# Building a nanobody interface on Copper resistance protein C

Methionine, with its long, flexible, sulfur-bearing side chain, is the signature residue of this site on Copper resistance protein C. It recurs along a proline-rich loop, making a largely nonpolar surface that faced the binder, a 115-residue nanobody.

Target sequence: MSYIKTAVALSVGLLFSGLAQAHPKLLSSTPAEGAEGAAPAKIELHFSENLMTKFSGAKLLMTEMPGMSAHSPMPMPAKVSGSDDPKTMVISPNAPLAAGTYQVQWRAVSSDTHPITGNVTFKVK

Starting nanobody: QVQLQESGGGLVQPGGSLRLSCAASGSNSRILAVGWYRQPPGKQREWVATIFIGGSIIYADSVKGRFAISRDNAKNTVYLQMNDLKPEDTAVYYCNARQAKGSSWGQGTQVTVSS

Predicted structure:
Amino acid sequence: MSYIKTAVALSVGLLFSGLAQAHPKLLSSTPAEGAEGAAPAKIELHFSENLMTKFSGAKLLMTEMPGMSAHSPMPMPAKVSGSDDPKTMVISPNAPLAAGTYQVQWRAVSSDTHPITGNVTFKVK
Amino acid sequence: QVQLQESGGGLVQPGGSLRLSCAASGSNSRILAVGWYRQPPGKQREWVATIFIGGSIIYADSVKGRFAISRDNAKNTVYLQMNDLKPEDTAVYYCNARQAKGSSWGQGTQVTVSS
Repeated sequence: MSYIKTAVALSVGLLFSGLAQAHPKLLSSTPAEGAEGAAPAKIELHFSENLMTKFSGAKLLMTEMPGMSAHSPMPMPAKVSGSDDPKTMVISPNAPLAAGTYQVQWRAVSSDTHPITGNVTFKVK
Repeated sequence: QVQLQESGGGLVQPGGSLRLSCAASGSNSRILAVGWYRQPPGKQREWVATIFIGGSIIYADSVKGRFAISRDNAKNTVYLQMNDLKPEDTAVYYCNARQAKGSSWGQGTQVTVSS
């Protein structure tokens, strides 16, 4: 007496995400992408990986102001540093930011030494 | 509202020099930066040089080594010393005073570099 039990094998699909990307990814920023608000005293970038501060960095540009095009971005003097959180990059402008559109162009390097780049754009009102 | 008055423009030969002045008056709101901008004939206004409230200075690549921005706080005046002038420096030169919430423009001064 043999009943063929149809075992629906629930294939537990182990979703191997292959080699998980070890590259740093921007998770959030203050100001956020596309934010409009008061002038920040500092800009924070929060990454998915610990940064090698020595090889990571950023530039701050003013890309727009009333009556001006983006053809001549102004390089804003700023200090770039790490923080107590090794996943956070801090950009501190040397002078208060006036109203305008700003772009942070960042480069992040983690322990895998592969650099990732990107940008964040925000507006000061 | 801060008011700005440019002066010092004129006609010069290539290789010549001019000093532009930007005198500020009016509002006592804190000025965060003063910049020089120029509008060449038939082109959009472009940035030239900026002096920040903390004393940092930046220049557009096209004028580095030829132009020098400076400030006289006692006179509320920012200067642009323009040396080794070239025909492509021909433009109306404007100053701009940037404050936390906005900016003010002067009316401009014409610079013409022609042989």

Each chain is numbered sequentially, without an antibody numbering scheme. Every structure and every judgment about binding here came from computation, not measurement.

At the start, the nanobody's framework residues Tyr37, Arg45, Trp47, Thr50 and Trp105 lay along the target loop from Met65 to Pro75. Among the nanobody's binding loops, CDR2 covered target Met74 to Pro77, CDR1 met target Pro96 and Ala98, and CDR3 reached target Met62, Met65, Ala98 and Ala99. Each trial edited the working design, the best nanobody so far, and was compared with it. Edits were carried forward only where stated.

## The methionine loop and CDR3

Trial 1 combined I58F in CDR2 with S103R in CDR3, and the modelled interaction got weaker. Ile58 had rested on target Met74 and Pro75, whereas phenylalanine lay against Pro75 and Pro77. Arg103 pressed on target Met65, which serine had only grazed. The pose shifted, however: binder Trp47 picked up target Pro73, but binder Leu32 left target Pro96 and Ala98, and binder Arg98 left target Met62. The larger side chains may have gained local contact at the expense of the overall fit.

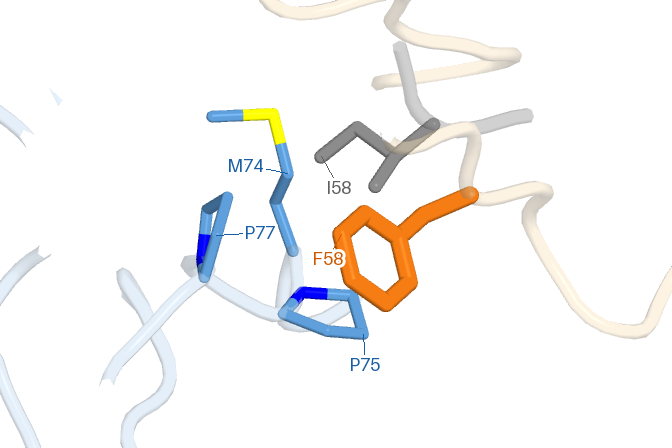
The I58F edit beside target Met74, Pro75 and Pro77, with the old side chain in gray, the new one in orange and target residues in blue. These views use one predicted model apiece and draw its polar contacts as dashes; the text counts only contacts that most of the models share.

Trial 2, R98V in CDR3, was predicted to destabilize the complex. Arg98 had lain against target Met62, Met65 and Ala98 while hydrogen bonding to the backbone of target Ala99. Valine retained only the Ala98 contact. Arginine's long hydrocarbon stem can pack like a nonpolar side chain, and valine was probably too short to reach the methionines.

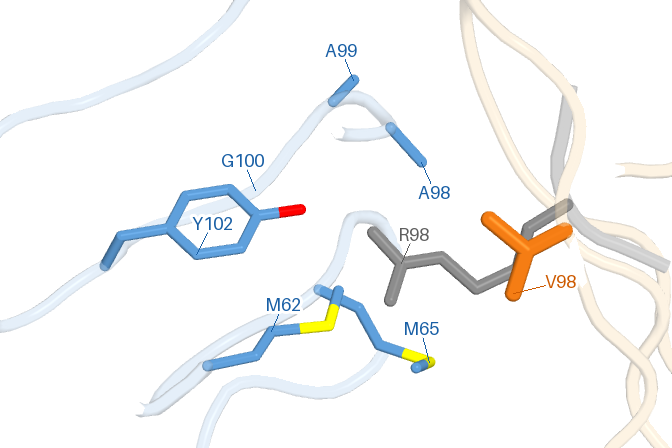
R98V with target Met62, Met65, Ala98, Ala99, Gly100 and Tyr102.

In trial 3, R98E was predicted to be strongly deleterious. No reliable bound arrangement emerged, so there were no new contacts to inspect. A carboxylate is costly to bury among methionines and cannot donate a hydrogen bond to a backbone carbonyl, which offers a plausible explanation.

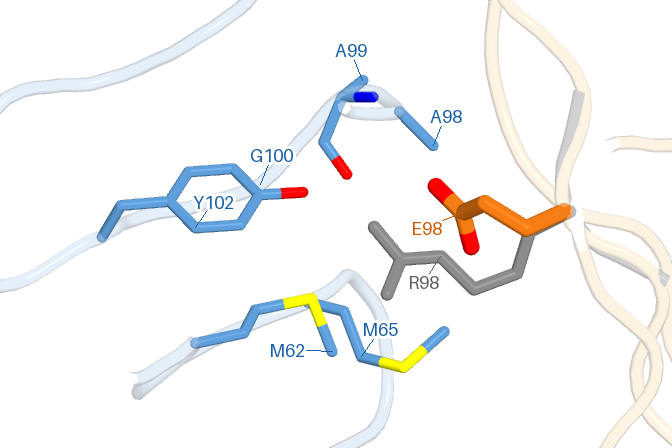
R98E laid onto the earlier design's pose, with target Met62, Met65, Ala98, Ala99, Gly100 and Tyr102.

## The target's prolines and alanines

With F52I and A100M together in trial 4, the modelled interaction got much weaker. In CDR2, Phe52 had covered target Met76 and Pro77, and in CDR3, Ala100 had made a backbone-to-backbone hydrogen bond with target Ala99. The variant could not be placed with confidence. Losing an aromatic face against proline may have mattered, but the effects of the two edits could not be separated.

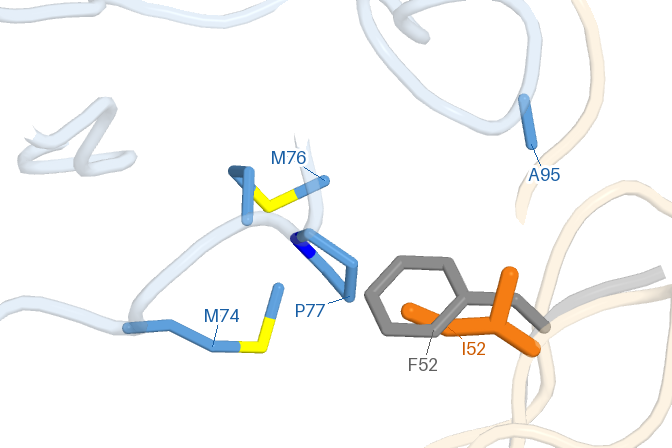
F52I with target Met74, Met76, Pro77 and Ala95.

Trial 5 made I53D in CDR2, which was predicted to be deleterious. Isoleucine had only brushed target Ala95 and Pro96. Aspartate held no consistent contact, and a new one between binder Trp105 and target Met65 did not compensate. Since little packing was lost, the cost may have come from placing a charge beside a nonpolar patch.

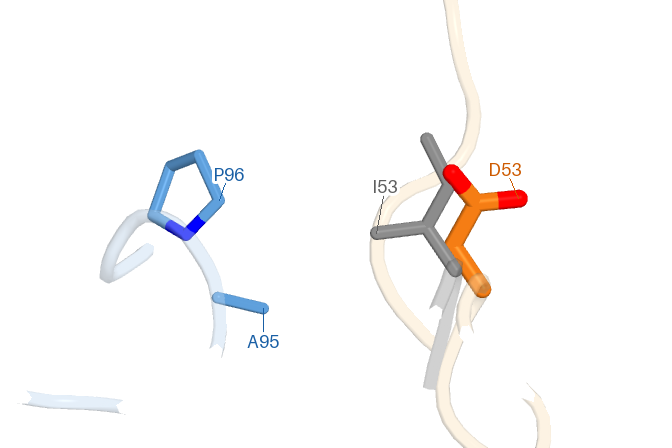
I53D next to target Ala95 and Pro96.

The pairing of L32Y and K101L in trial 6 was predicted to destabilize the complex severely. Leu32 of CDR1 had sat on target Pro96 and Ala98, while Lys101 of CDR3 had skimmed target Ala99 and Lys125. The variant had no dependable pose. Tyrosine might have crowded the space that leucine filled, although the lysine replacement could also have been responsible.

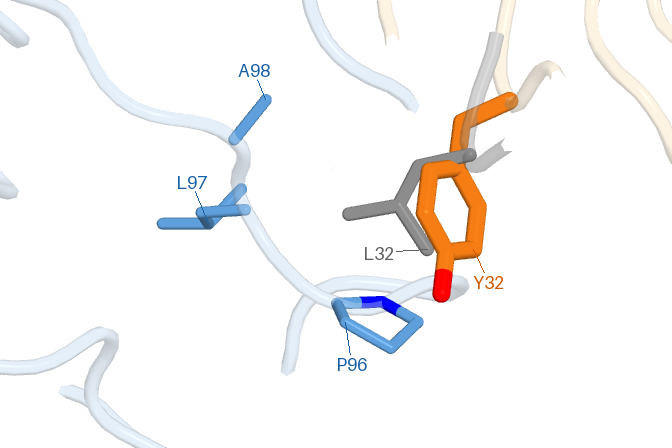
L32Y with target Pro96, Leu97 and Ala98.

R98I, in trial 7, was predicted to be neutral. Isoleucine lacked arginine's hydrogen bond and only lightly touched target Met62, Met65, Met74 and Ala98. Binder Leu32 also lost target Pro96, and binder Ile58 lost target Met74. These contacts did not readily explain the tolerance, though unlike valine, isoleucine still reached the methionines. Evidently a positive charge was not required here in the models.

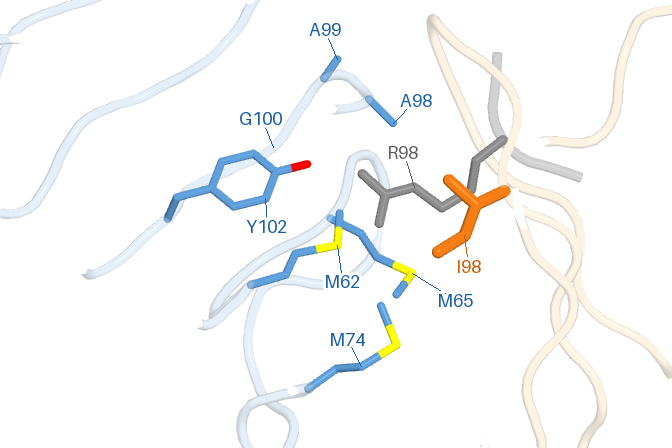
R98I among target Met62, Met65, Met74, Ala98, Ala99, Gly100 and Tyr102.

Trial 8 introduced I53V, and the modelled interaction was essentially unchanged. Valine still brushed target Ala95, though no longer Pro96. Set beside I53D, this suggested that nonpolar character mattered more at this peripheral position than exact size.

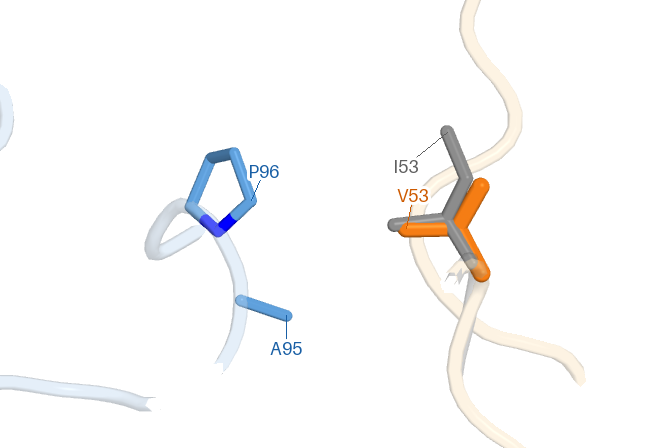
I53V next to target Ala95 and Pro96.

Trial 9 paired F52I with A100V, and the modelled interaction got weaker. Ile52 kept target Pro77 but lost Met76, consistent with a smaller side chain covering less surface. Val100 merely grazed target Ala98 and Ala99, without alanine's backbone hydrogen bond. Either loss could have contributed. The milder decline than in trial 4 showed that the residue at binder position 100 also influenced the prediction.

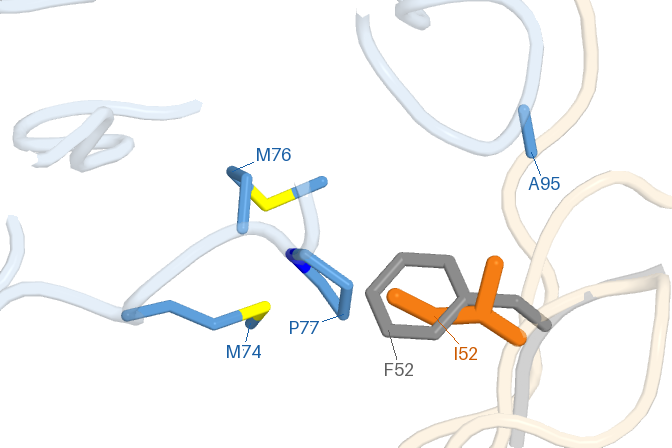
F52I with target Met74, Met76, Pro77 and Ala95.

Together, R98N and A100Y in trial 10 were predicted to destabilize the complex. Like valine, Asn98 touched target Ala98 but missed both methionines. Tyr100 preserved the backbone bond to target Ala99 and added packing on target Pro96. Elsewhere, binder Trp47 and Ser103 gained hydrogen bonds to target Ser72 and Pro66, respectively, and binder Trp105 met target Met65. The short asparagine was a plausible cause, and the added contacts did not rescue the pair.

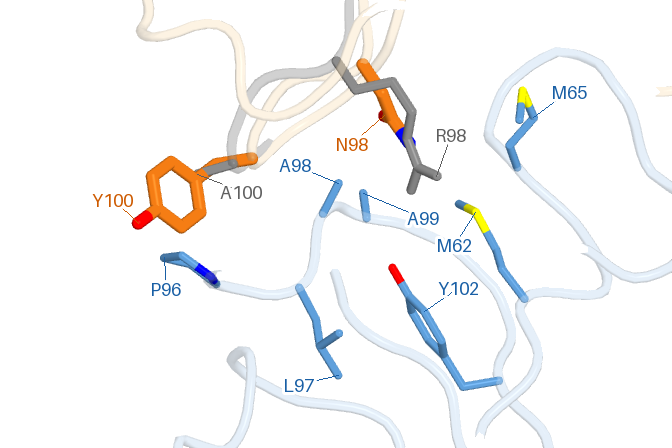
R98N and A100Y with target Met62, Met65, Pro96, Leu97, Ala98, Ala99 and Tyr102.

Trial 11 combined G54T with A100R and was predicted to be beneficial. Gly54 in CDR2, lacking a side chain, had made no lasting contact, whereas threonine packed against target Ala95. Arg100 kept the same backbone hydrogen bond to target Ala99 that alanine had made. The threonine contact was the visible gain, but neither edit was tested alone. Both entered the working design.

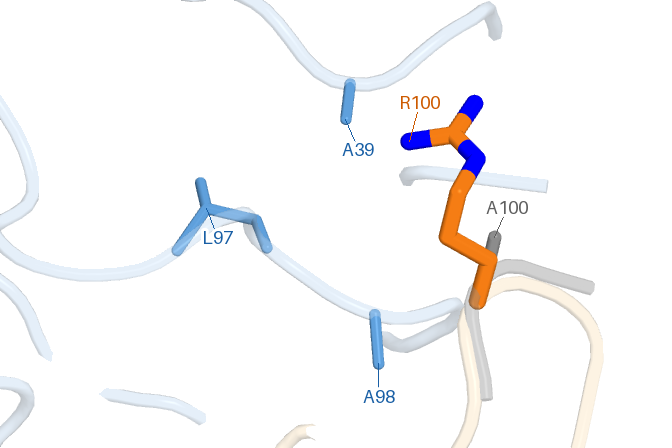
A100R near target Ala39, Leu97 and Ala98.

## CDR3 against Met65 and its neighbors

In trial 12, N96W at the base of CDR3 was predicted to be deleterious. Asparagine had scarcely reached target Met65, while tryptophan packed on both Met65 and Met74. Binder Tyr37 and Gln44 gained packing on target His71, and binder Arg45 formed a backbone bond with target Ser72, but binder Ile58 lost target Met74. The bulky ring may have disturbed how the target loop sat, although the contacts alone did not account for the decline.

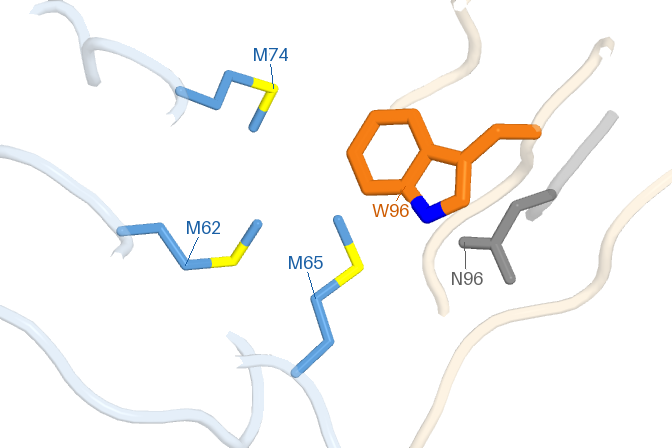
N96W with target Met62, Met65 and Met74.

R98H in trial 13 left the modelled interaction about as strong as before. Histidine gave up target Ala98 and the hydrogen bond to Ala99, but its ring lay against target Met62, Met65 and Met74. Binder Asn96 also settled on target Met65, and binder Ser103 hydrogen bonded to the backbone of target Pro66. This fitted the idea that position 98 needed to reach the methionines without bringing a negative charge. Arginine stayed.

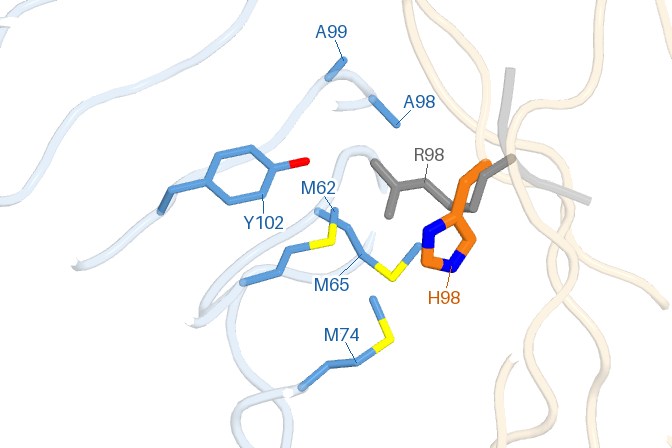
R98H among target Met62, Met65, Met74, Ala98, Ala99 and Tyr102.

Trial 14 made S103P, and the modelled interaction got stronger. Serine had been at the edge of contact with target Met65 and Pro66, and proline packed against both. Binder Arg98 rearranged, releasing target Met65 and the Ala99 backbone and hydrogen bonding to target Tyr102 instead. Proline's compact nonpolar ring probably suited this surface, and its restricted backbone may have steadied CDR3. The edit joined the working design.

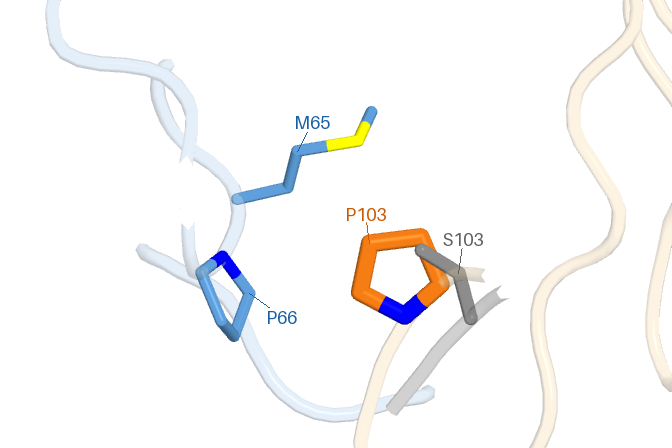
S103P beside target Met65 and Pro66.

Trial 15, R100H, was predicted to be neutral. Histidine made the same backbone hydrogen bond with target Ala99 as arginine. Because this bond uses main-chain atoms, quite different side chains could support it. Arginine was retained.

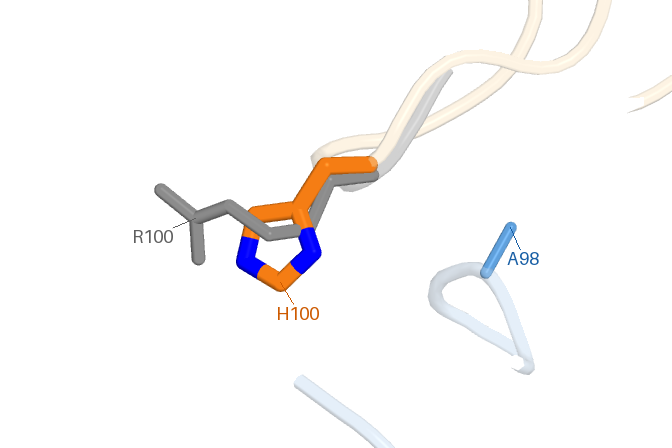
R100H near target Ala98.

## CDR2 around Pro77 and Ala95

Trial 16 brought together L32F and F52P, which were predicted to be strongly deleterious. Phe32 kept leucine's contacts with target Pro96 and Ala98, but Pro52 lost hold of target Met76 and Pro77. Also gone were binder Thr54 on target Ala95, binder Ile58 on target Met74, and the bond from binder Arg98 to target Tyr102. The losses clustered in CDR2, suggesting that proline both removed a packing surface and distorted that loop, though a contribution from L32F could not be excluded.

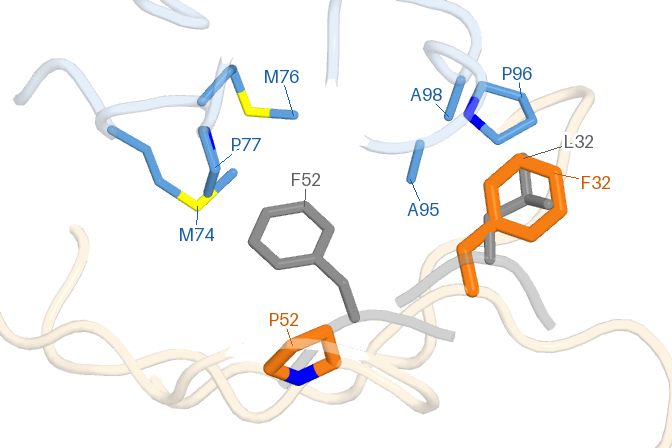
L32F and F52P with target Met74, Met76, Pro77, Ala95, Pro96 and Ala98.

With F52K and R100D in trial 17, the modelled interaction became far weaker, and no trustworthy pose remained. Lysine put a charge where phenylalanine had covered target Met76 and Pro77, while aspartate reversed the charge at the position that had bonded to target Ala99. Either change, or both, could have been responsible.

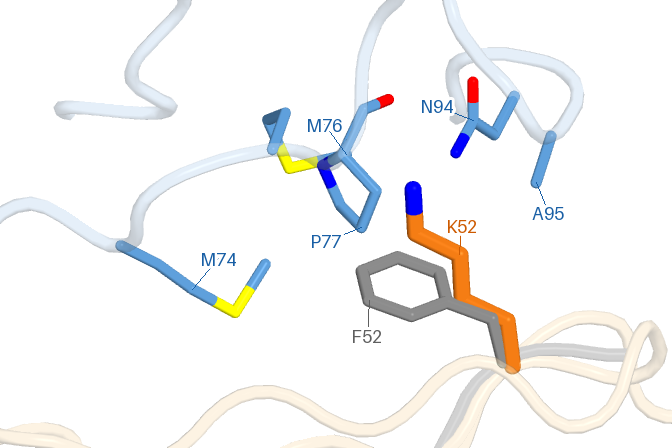
F52K laid onto the earlier design's pose, with target Met74, Met76, Pro77, Asn94 and Ala95.

S56D, in trial 18, was predicted to stabilize the complex. In the working design, Ser56 had only brushed target Pro77 and Asn94. Aspartate packed on Pro77 and hydrogen bonded to Asn94. Unlike the acidic residue tried at position 53, this one found a polar partner, which probably explained the benefit. It was carried forward.

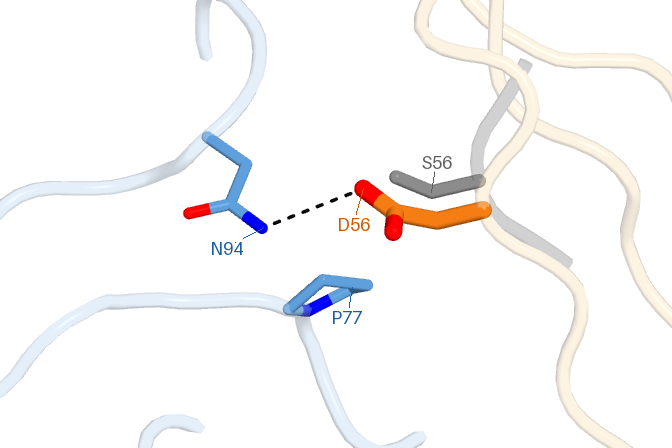
S56D with target Pro77 and Asn94.

Trial 19 made T54Y, with no appreciable change in the modelled interaction. Tyrosine packed on target Ala95 just as threonine had, and its extra bulk found no further partner. Threonine was kept.

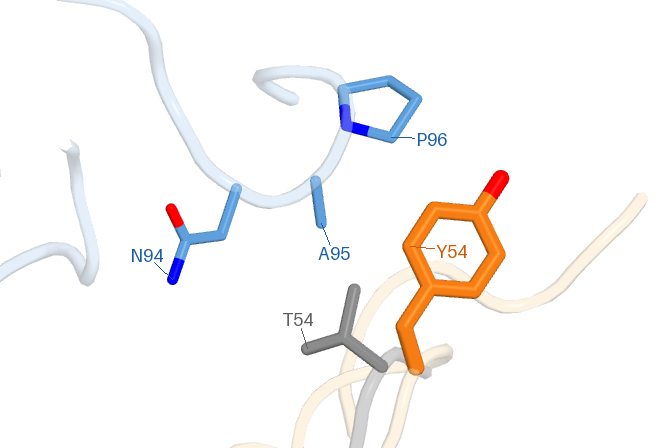
T54Y with target Asn94, Ala95 and Pro96.

## The complete interface

The best design carried G54T, S56D, A100R and S103P. Its modelled interaction was much stronger than that of the starting nanobody, and its interface was predicted with confidence.

Final nanobody: QVQLQESGGGLVQPGGSLRLSCAASGSNSRILAVGWYRQPPGKQREWVATIFITGDIIYADSVKGRFAISRDNAKNTVYLQMNDLKPEDTAVYYCNARQRKGPSWGQGTQVTVSS

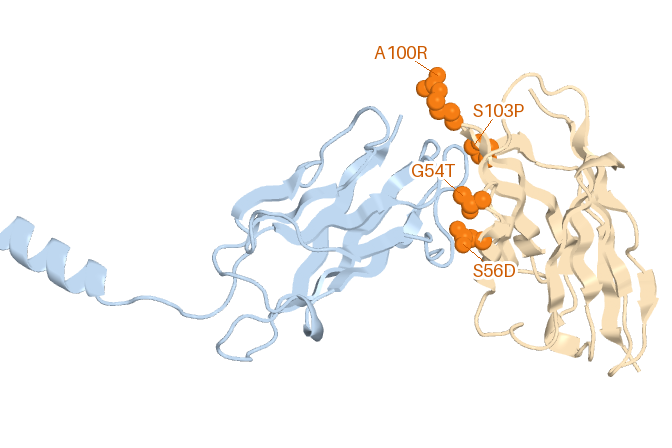
The whole final complex, with the target in pale blue, the binder in pale orange and side chains that differ from the start as orange spheres.

## What this target wants from a binder

The predictions favored broad nonpolar coverage of the target's methionines and prolines. Binder Tyr37, Arg45 and Trp105, none of them edited, covered target Met65 and Met68, while binder Trp47, Thr50 and Ile58 covered target Met74 and Pro75. Binder Phe52 lay on target Met76 and Pro77, and binder Leu32 on target Pro96 and Ala98. Every variant replacing either residue fared worse, although always with a second edit present.

In CDR3, the models preferred a side chain at position 98 that reached the methionines, with arginine, histidine and isoleucine about equal. They also favored proline at 103, and either arginine or histidine at 100 with the backbone bond to target Ala99 intact. In CDR2, they favored a nonpolar residue at 53 and aspartate at 56 facing target Asn94, and accepted threonine or tyrosine at 54 against target Ala95.

The predictions argued against acidic residues at binder positions 53 and 98, a short side chain at 98, and tryptophan at 96. Added bulk was no guarantee of a stronger modelled interaction, particularly when new contacts displaced existing ones.